# A minibinder against a YbhB/YbcL family protein

The target is a YbhB/YbcL family Raf kinase inhibitor-like protein: MEITSPAFKHEHPIPKKYTCEGEDLSPPLVFQDVPSNAKSLTLIMEDPDAPRGVFDHWIVWNLPPHLMTLAEGAQVPMEGKNSFHVDKYRGPCPPPGSPHRYVIQVYALDIQLNLPTGSSKKRVLEAMEGHILAKAVLIGKYQR

The starting binder has 64 residues: MKKVKVKQPDSEEKRKEFLKKIRELLKKGKLLEFMKKNGADMVASKVDDKGNEYAYLLAVKKDD

The predicted pose of the binder on its target:
């Protein structure tokens, strides 16, 4: 299973369009080789380099299992509460200095999750436990 | 609370042609423009009971 973006390459800069310095849109994403028995995808975008520990930017679940492409700025079925305390994508917005890594993790699950909108990352991770078929990672970088 | 609209051709022949079109658009870097023109948030595939793969568009209604 693989995740890529037409907007940036793995471990390369995320364009301003997808950040707090631009339109703050979620980036476009392309998915390949999802397990045939998957029932849903979960996507979590994190900044592990944030000064106060891992900072959550986007939490999504119950995406179609054989998703091919997610459009930039897409509306998605289910979104959780991020570290900005909102239930949507918020783009990279690191303090001025060294580049931060923005780690997009995608999990193929053998179930759909039964969680309400605004659920925490902790609740999403707990609900996925024992149901993960595959994981893929895409890393973008951003500095101000 | 979010409603999902599914858009796909209504015949097996048209569905096979649509999948081919989607793959060509992806290779040419034109799929995102096509999705935007059609109001789609997602493109996904599915395999039917006969083993035939087809693509479909999804649009998610915004609640707020």
């Amino acid at each position: 299973m693989e995740i890529t973006s037409p907007a940036f390459k793995h471990e390369h800069p995320i364009p301003k369009k997808y950040t707090c310095e631009g339109e703050d849109l979620s980036p476009p994403l392309v998915f390949q080789d999802v397990p045939s028995n998957a029932k849903s995808l979960t996507l979590i975008m994190e900044d592990p380099d944030a000064p106060r520990g891992v900072f959550d930017h986007w939490i999504v679940w119950n995406l179609p299992p054989h998703l091919m492409t997610l459009a930039e700025g897409a509306q998605v079925p289910m979104e959780g509460k991020n570290s900005f305390h909102v239930d949507k994508y918020r783009g990279p917005c690191p303090p001025p200095g060294s580049p931060h890594r923005y780690v997009i993790q995608v999990y193929a699950l053998d179930i759909q999750l039964n969680l309400p909108t605004g659920s925490s990352k902790k609740r999403v991770l707990e609900a996925m436990e024992g149901h993960i078929l595959a994981k893929a990672v895409l890393i973008g970088k951003y500095q101000r | 609370m979010k409603k999902v609209k599914v858009k796909q051709p209504d015949s097996e022949e048209k569905r096979k042609e649509f999948l081919k079109k989607i793959r060509e658009l992806l290779k040419k870097g034109k799929l995102l423009e096509f999705m935007k023109k059609n109001g789609a948030d997602m493109v996904a595939s599915k395999v039917d009971d006969k083993g035939n793969e087809y693509a479909y568009l999804l649009a998610v209604k915004k609640d707020d």

The site centres on the target's short M68–L70 strand and its flanking loops. The binder's second strand runs alongside, with D41, V43 and S45 making backbone hydrogen bonds to target A71, M68/T69 and H66, respectively. Binder M42 sits among target P64, L67, L70 and P77, while V60, on the third strand, meets target Q75 and V76. The binder's two helices cover target P6, P28, V30, M68, T69 and A71.

All structures and outcomes here are computed predictions, plausible but untested by experiment. Each design is built on, and compared with, the best so far, called the reference.

## Design 1: M42I and V60I

With M42I and V60I, predicted binding worsens sharply. The binder cannot be placed reliably, so there are no new contacts to inspect. A β-branched isoleucine may fit poorly in the hydrophobic patch that binder M42 occupies, but the mutations are not separated. The starting design remains the reference.

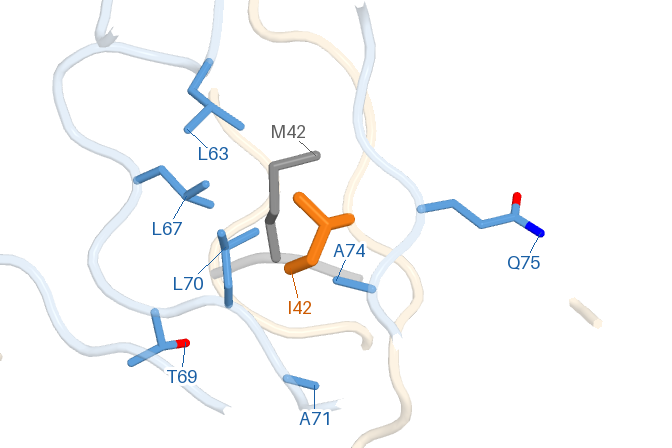
M42I near target L67 and L70, with the old side chain gray, the new one orange and target residues blue. The close-ups each come from a single predicted structure, whose polar contacts are dashed; only those that persist from model to model count as bonds in the text.

## Design 2: L26Q and D41H

Carrying L26Q and D41H, the binder is predicted to be much weaker. On the first helix, Q26 trades hydrophobic contact with target V30 for a hydrogen bond to target T69, possibly a poor exchange. Binder H41 keeps the aspartate's contacts, but binder V60 and K62 lose their packing against target V76 and Q75, respectively.

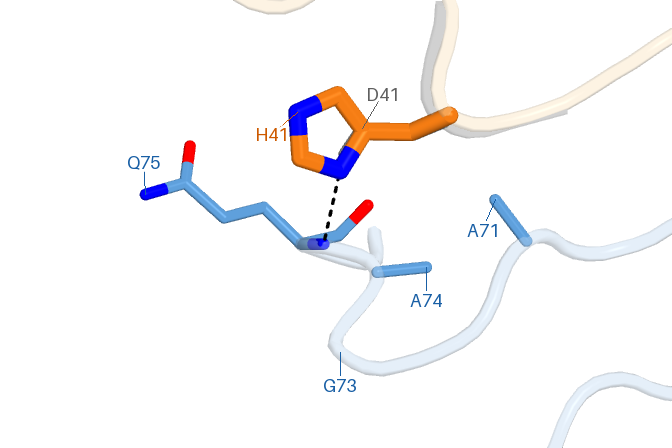
D41H beside target A71, A74 and Q75.

## Design 3: M35Q and S45T

One would expect the M35Q, S45T variant to bind more tightly, and it becomes the reference. On the second helix, Q35 replaces packing against target T69 and A71 with a hydrogen bond to that threonine. Binder T45 keeps its backbone bond and, with an extra methyl group, reaches target M68. Binder L31 and L26 also meet M68, the latter leaving target V30. Either mutation could supply the gain.

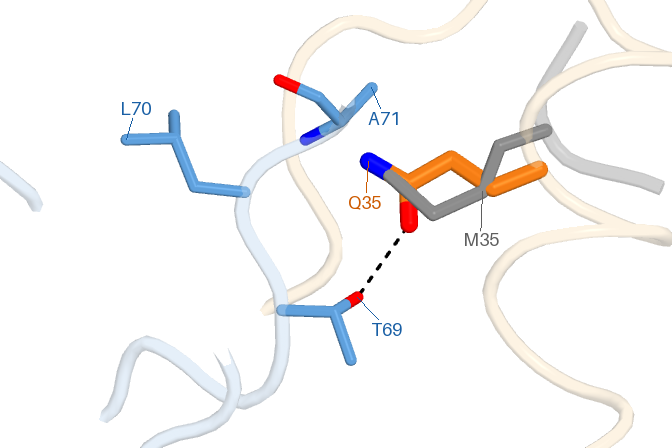
M35Q beside target T69, L70 and A71.

## Design 4: D41E and A44I

For D41E with A44I, the prediction is a large loss of binding. Binder E41 preserves the old contacts, and I44 adds target L67 to P64. However, binder M42 loses target P77, L58 loses target P64, and K2 loses its bond to target V76. The added bulk may unsettle neighbouring packing.

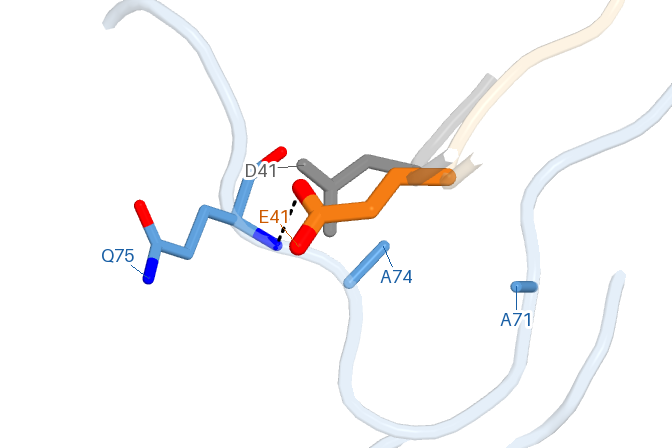
D41E beside target A71, A74 and Q75.

## Design 5: Q8P, Q35M and T45S

Carrying Q8P, Q35M and T45S, the binder is modelled as weaker. Binder loop position 8 has no lasting target contact either way. The other two mutations undo design 3, removing the side-chain bond to target T69 and much of the packing around target M68. That supports keeping Q35 and T45, though the proline could have its own cost.

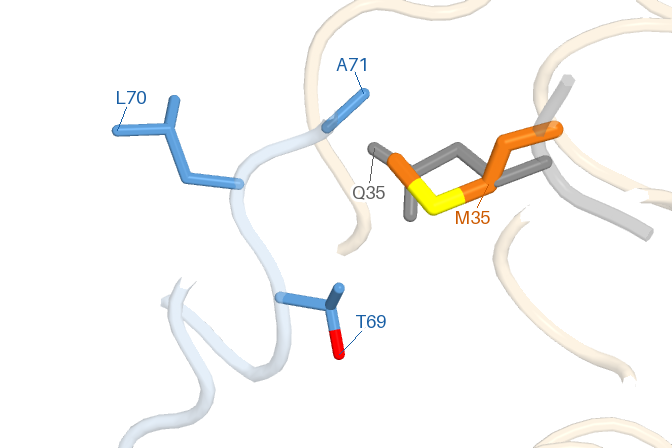
Q35M beside target T69, L70 and A71.

## Design 6: L31A and A40L

The L31A, A40L variant would be expected to bind far more weakly, and no dependable pose emerges. Alanine removes most of a helix side chain that covers target M68 and T69, while leucine enlarges a loop residue that only grazes target A71. Lost packing and crowding are both plausible.

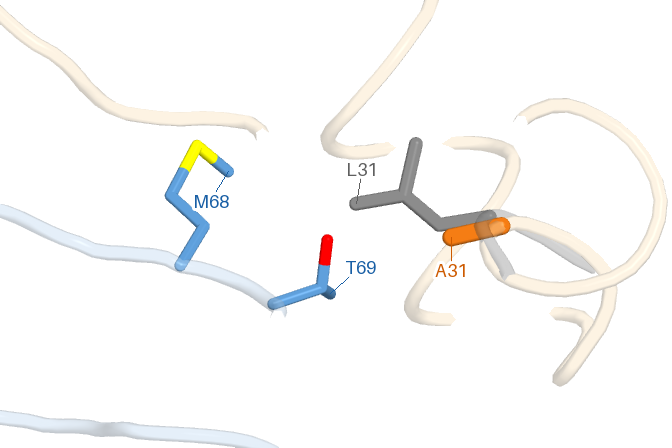
L31A beside target M68 and T69.

## Design 7: L26Y and V60I

With L26Y and V60I, predicted binding improves, and both are carried forward. Binder Y26 keeps target M68, reaches target V30 and hydrogen-bonds to the backbone of target F31, a good use of a ring tipped with a hydroxyl. Binder I60 adds target P77 to Q75 and V76. Its acceptance here suggests that M42I was the trouble in design 1.

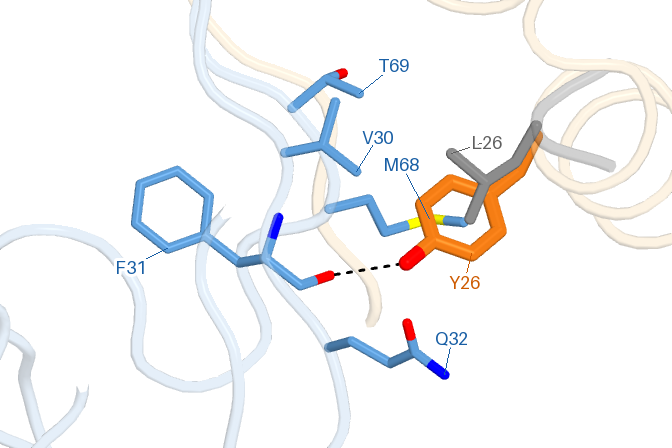
L26Y beside target V30, F31 and M68.

## Design 8: K37E and V43A

Carrying K37E and V43A, the binder is predicted to be about as strong, and the reference stands. Binder position 37 makes no persistent target contact with either charge. Binder A43 retains the backbone bonds to target M68 and T69, which probably explains why valine is dispensable.

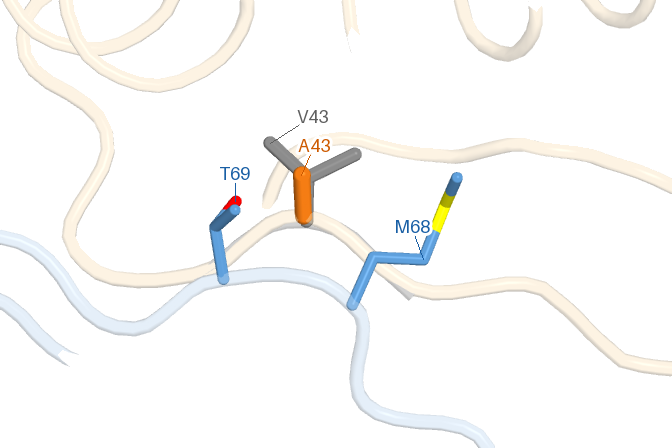
V43A beside target M68 and T69.

## Design 9: L31V, V43I and A44K

One would expect L31V, V43I and A44K together to weaken binding greatly. Binder I43 and K44 gain packing against target M68 and L67, respectively, but the shorter V31 hardly reaches target T69. The binder shifts, its Y26 losing target F31 and M68 and its L32 losing target P6. The strand's gains seem to come at the helices' expense.

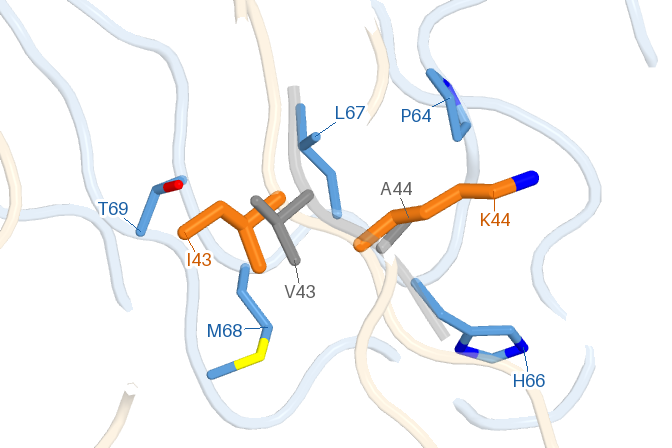
V43I and A44K near target P64, L67 and M68.

## Design 10: Q35W, K36H and T45V

For Q35W, K36H and T45V, computed binding falls steeply, with no trustworthy placement of the binder. Tryptophan may be too large where binder Q35 bonds to target T69. Binder K36 only brushes target E72 in the reference, and valine resembles threonine in shape, but neither of those mutations can be cleared.

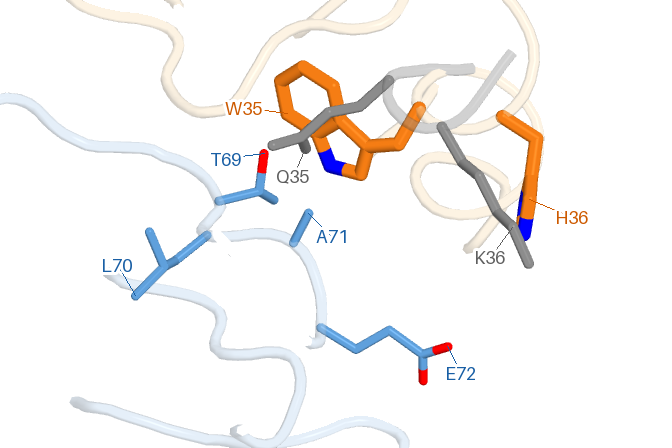
Q35W and K36H laid onto the reference pose, near target T69, A71 and E72.

## Design 11: Q35S and I60M

Carrying Q35S and I60M, the binder is predicted to roughly match the reference, which stays. Binder S35 loses the bond to target T69, while M60 keeps isoleucine's three partners. Either that bond is dispensable, or new contacts from binder K2 to target Q75 and binder A44 to target L67 compensate.

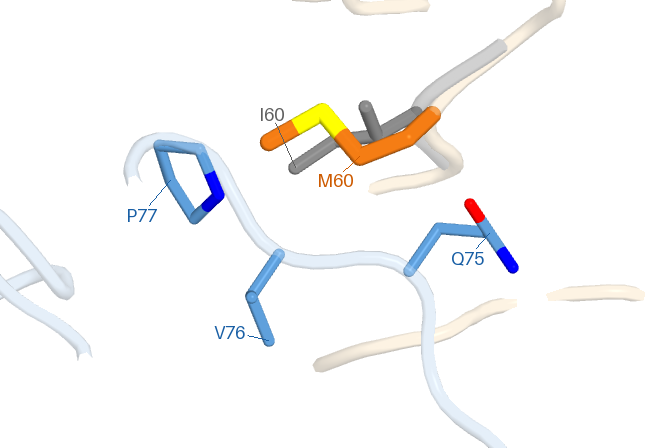
I60M beside target Q75, V76 and P77.

## Design 12: M42Y, L58V and I60Q

The M42Y, L58V, I60Q variant would be expected to bind more weakly. Binder Y42 meets the same residues as methionine, and V58 gives up a marginal touch on target P64. Binder Q60 gains a bond to the backbone of target V76 but loses target P77, suggesting that a nonpolar side chain suits this loop better.

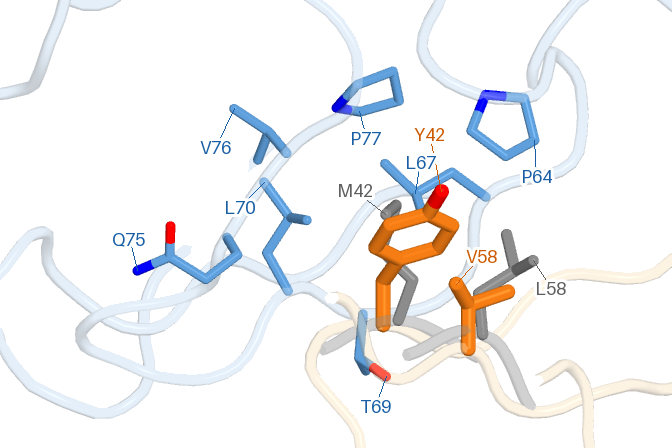
M42Y and L58V near target P64, L67, L70 and P77.

## Design 13: Y26A and L32R

With Y26A and L32R, predicted binding worsens. Binder A26 loses target V30 and F31 and scarcely reaches target M68. Binder R32 still lies against target P6 and P28, adding a hydrogen bond to target Y18 and a salt bridge to target E72. These polar gains apparently cannot repay the lost packing.

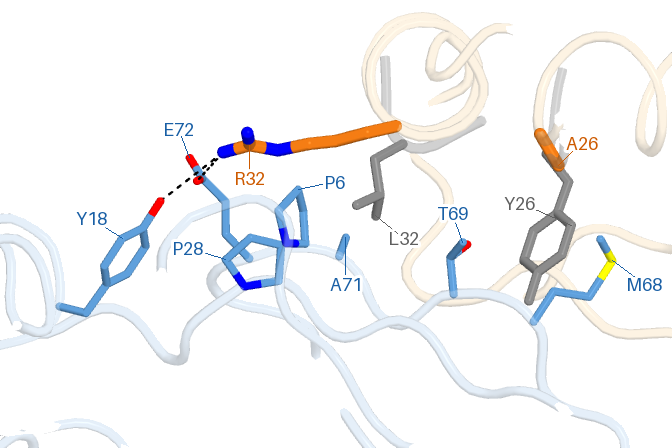
L32R and Y26A near target P6, Y18, P28, M68 and E72.

## Design 14: Y26L and L32V

Carrying Y26L and L32V, the binder is modelled as weaker. Binder V32 keeps leucine's partners, whereas L26 holds target M68 but loses target V30 and F31. Together with design 13, this points to the tyrosine's value, although both designs also alter position 32.

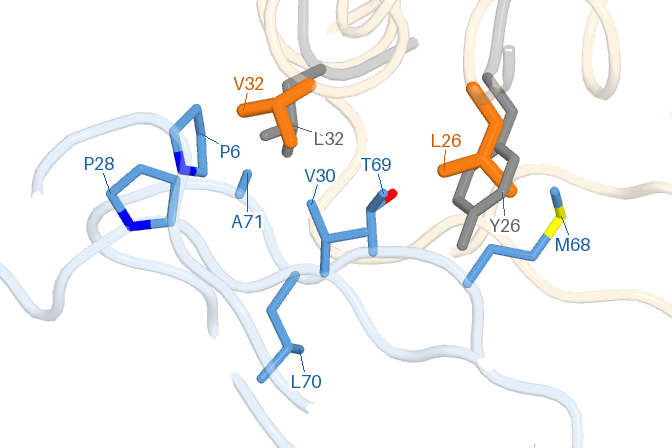
L32V and Y26L near target P6, P28, V30 and M68.

## Design 15: Q35K and I60M

One would expect the Q35K, I60M variant to bind far more weakly. It differs from design 11 only at binder position 35, which implicates the lysine. K35 rests against target A71 without bonding to target T69, perhaps partly burying a charge that has no partner.

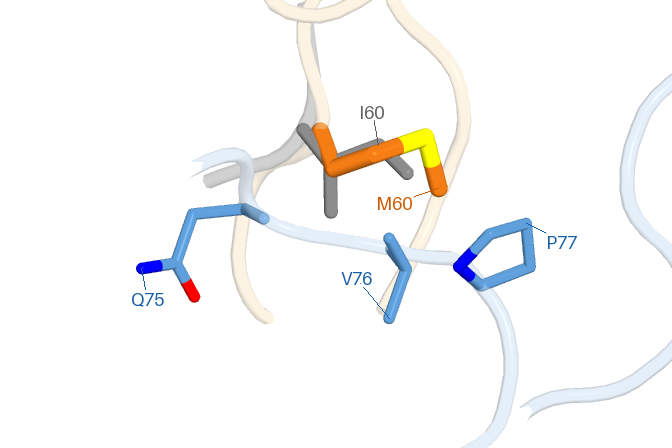
I60M beside target Q75, V76 and P77.

## Design 16: D41M and A44T

For D41M with A44T, predicted binding drops heavily. Binder T44 adds hydrogen bonds to the backbone of target H66 and L67. But binder M41 loses both packing and bonding to target Q75, and I60 loses target V76 and P77. A looser hold on that loop may outweigh the gains.

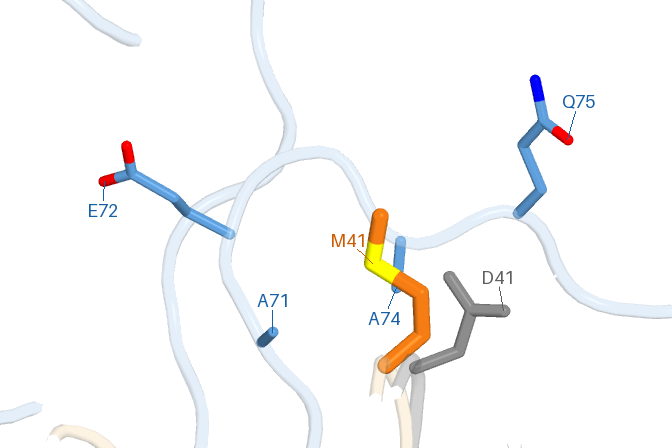
D41M beside target A71, A74 and Q75.

## Design 17: K5Y, M42L and A59R

Carrying K5Y, M42L and A59R, the binder is predicted to be stronger and becomes the reference. Binder L42 keeps target P64, L67 and L70 but releases P77, while binder K62 exchanges packing against target Q75 for bonds to the backbone of target V76 and P77. Neither binder Y5 nor R59 steadily touches the target, and the contacts do not reveal which mutation helps.

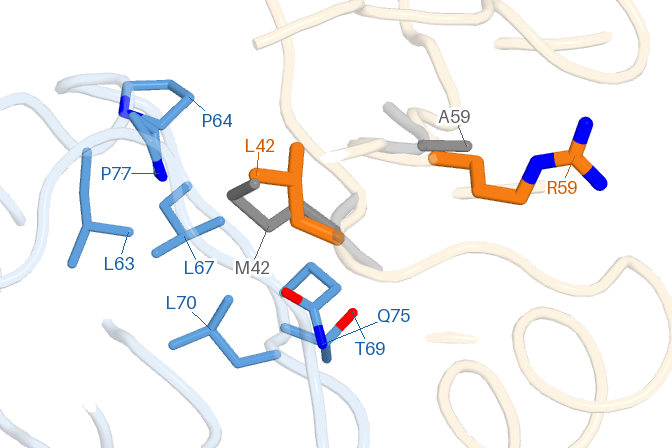
M42L and A59R with target P64, L67, L70 and P77.

## Design 18: Q35Y and D41L

The Q35Y, D41L variant would be expected to bind much more weakly, and its pose is unresolved. In the reference, binder Q35 and D41 hydrogen-bond to target T69 and Q75, respectively. A bulky ring at the first position and a nonpolar side chain at the second could each be disruptive.

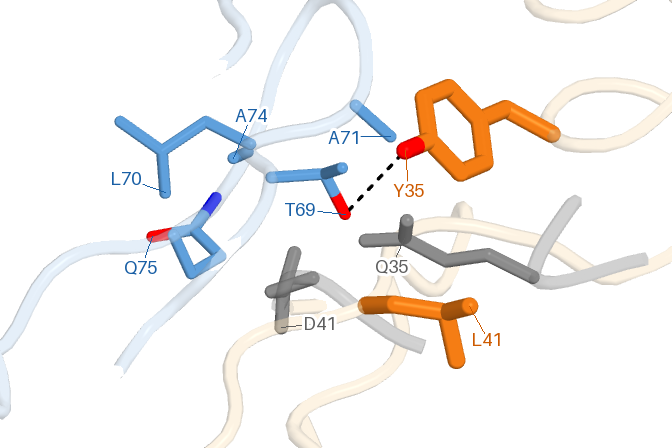
D41L and Q35Y near target T69, A71, A74 and Q75.

## What this target wants from a binder

The best overall is design 17: MKKVYVKQPDSEEKRKEFLKKIRELYKKGKLLEFQKKNGADLVATKVDDKGNEYAYLLRIKKDD

It carries K5Y, L26Y, M35Q, M42L, S45T, A59R and V60I. Its interface is confidently modelled, and its predicted binding is far better than the starting design's.

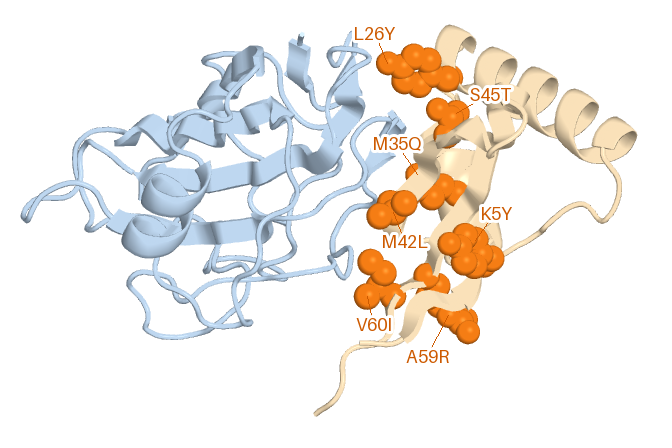
The final complex, with the target pale blue, the binder pale orange and side chains changed from the start as orange spheres.

The predictions favor a strand that pairs with the target's H66–A71 stretch through the backbone of binder positions 41, 43 and 45. Along it, they favor aspartate at 41, leucine or methionine at 42, valine or alanine at 43, alanine at 44 and threonine at 45. Around it, they favor tyrosine at 26 to span target V30, F31 and M68, leucines at 31 and 32, a neutral polar glutamine or serine at 35, and isoleucine or methionine at 60 against target Q75–P77.

They disfavor lysine at binder position 35. Less certainly, because these mutations came in combination, they argue against aromatics at 35, isoleucine at 42, shortening 26 or 31, replacing D41 and enlarging A44. An added contact often fails to improve predicted binding when existing packing is lost alongside it.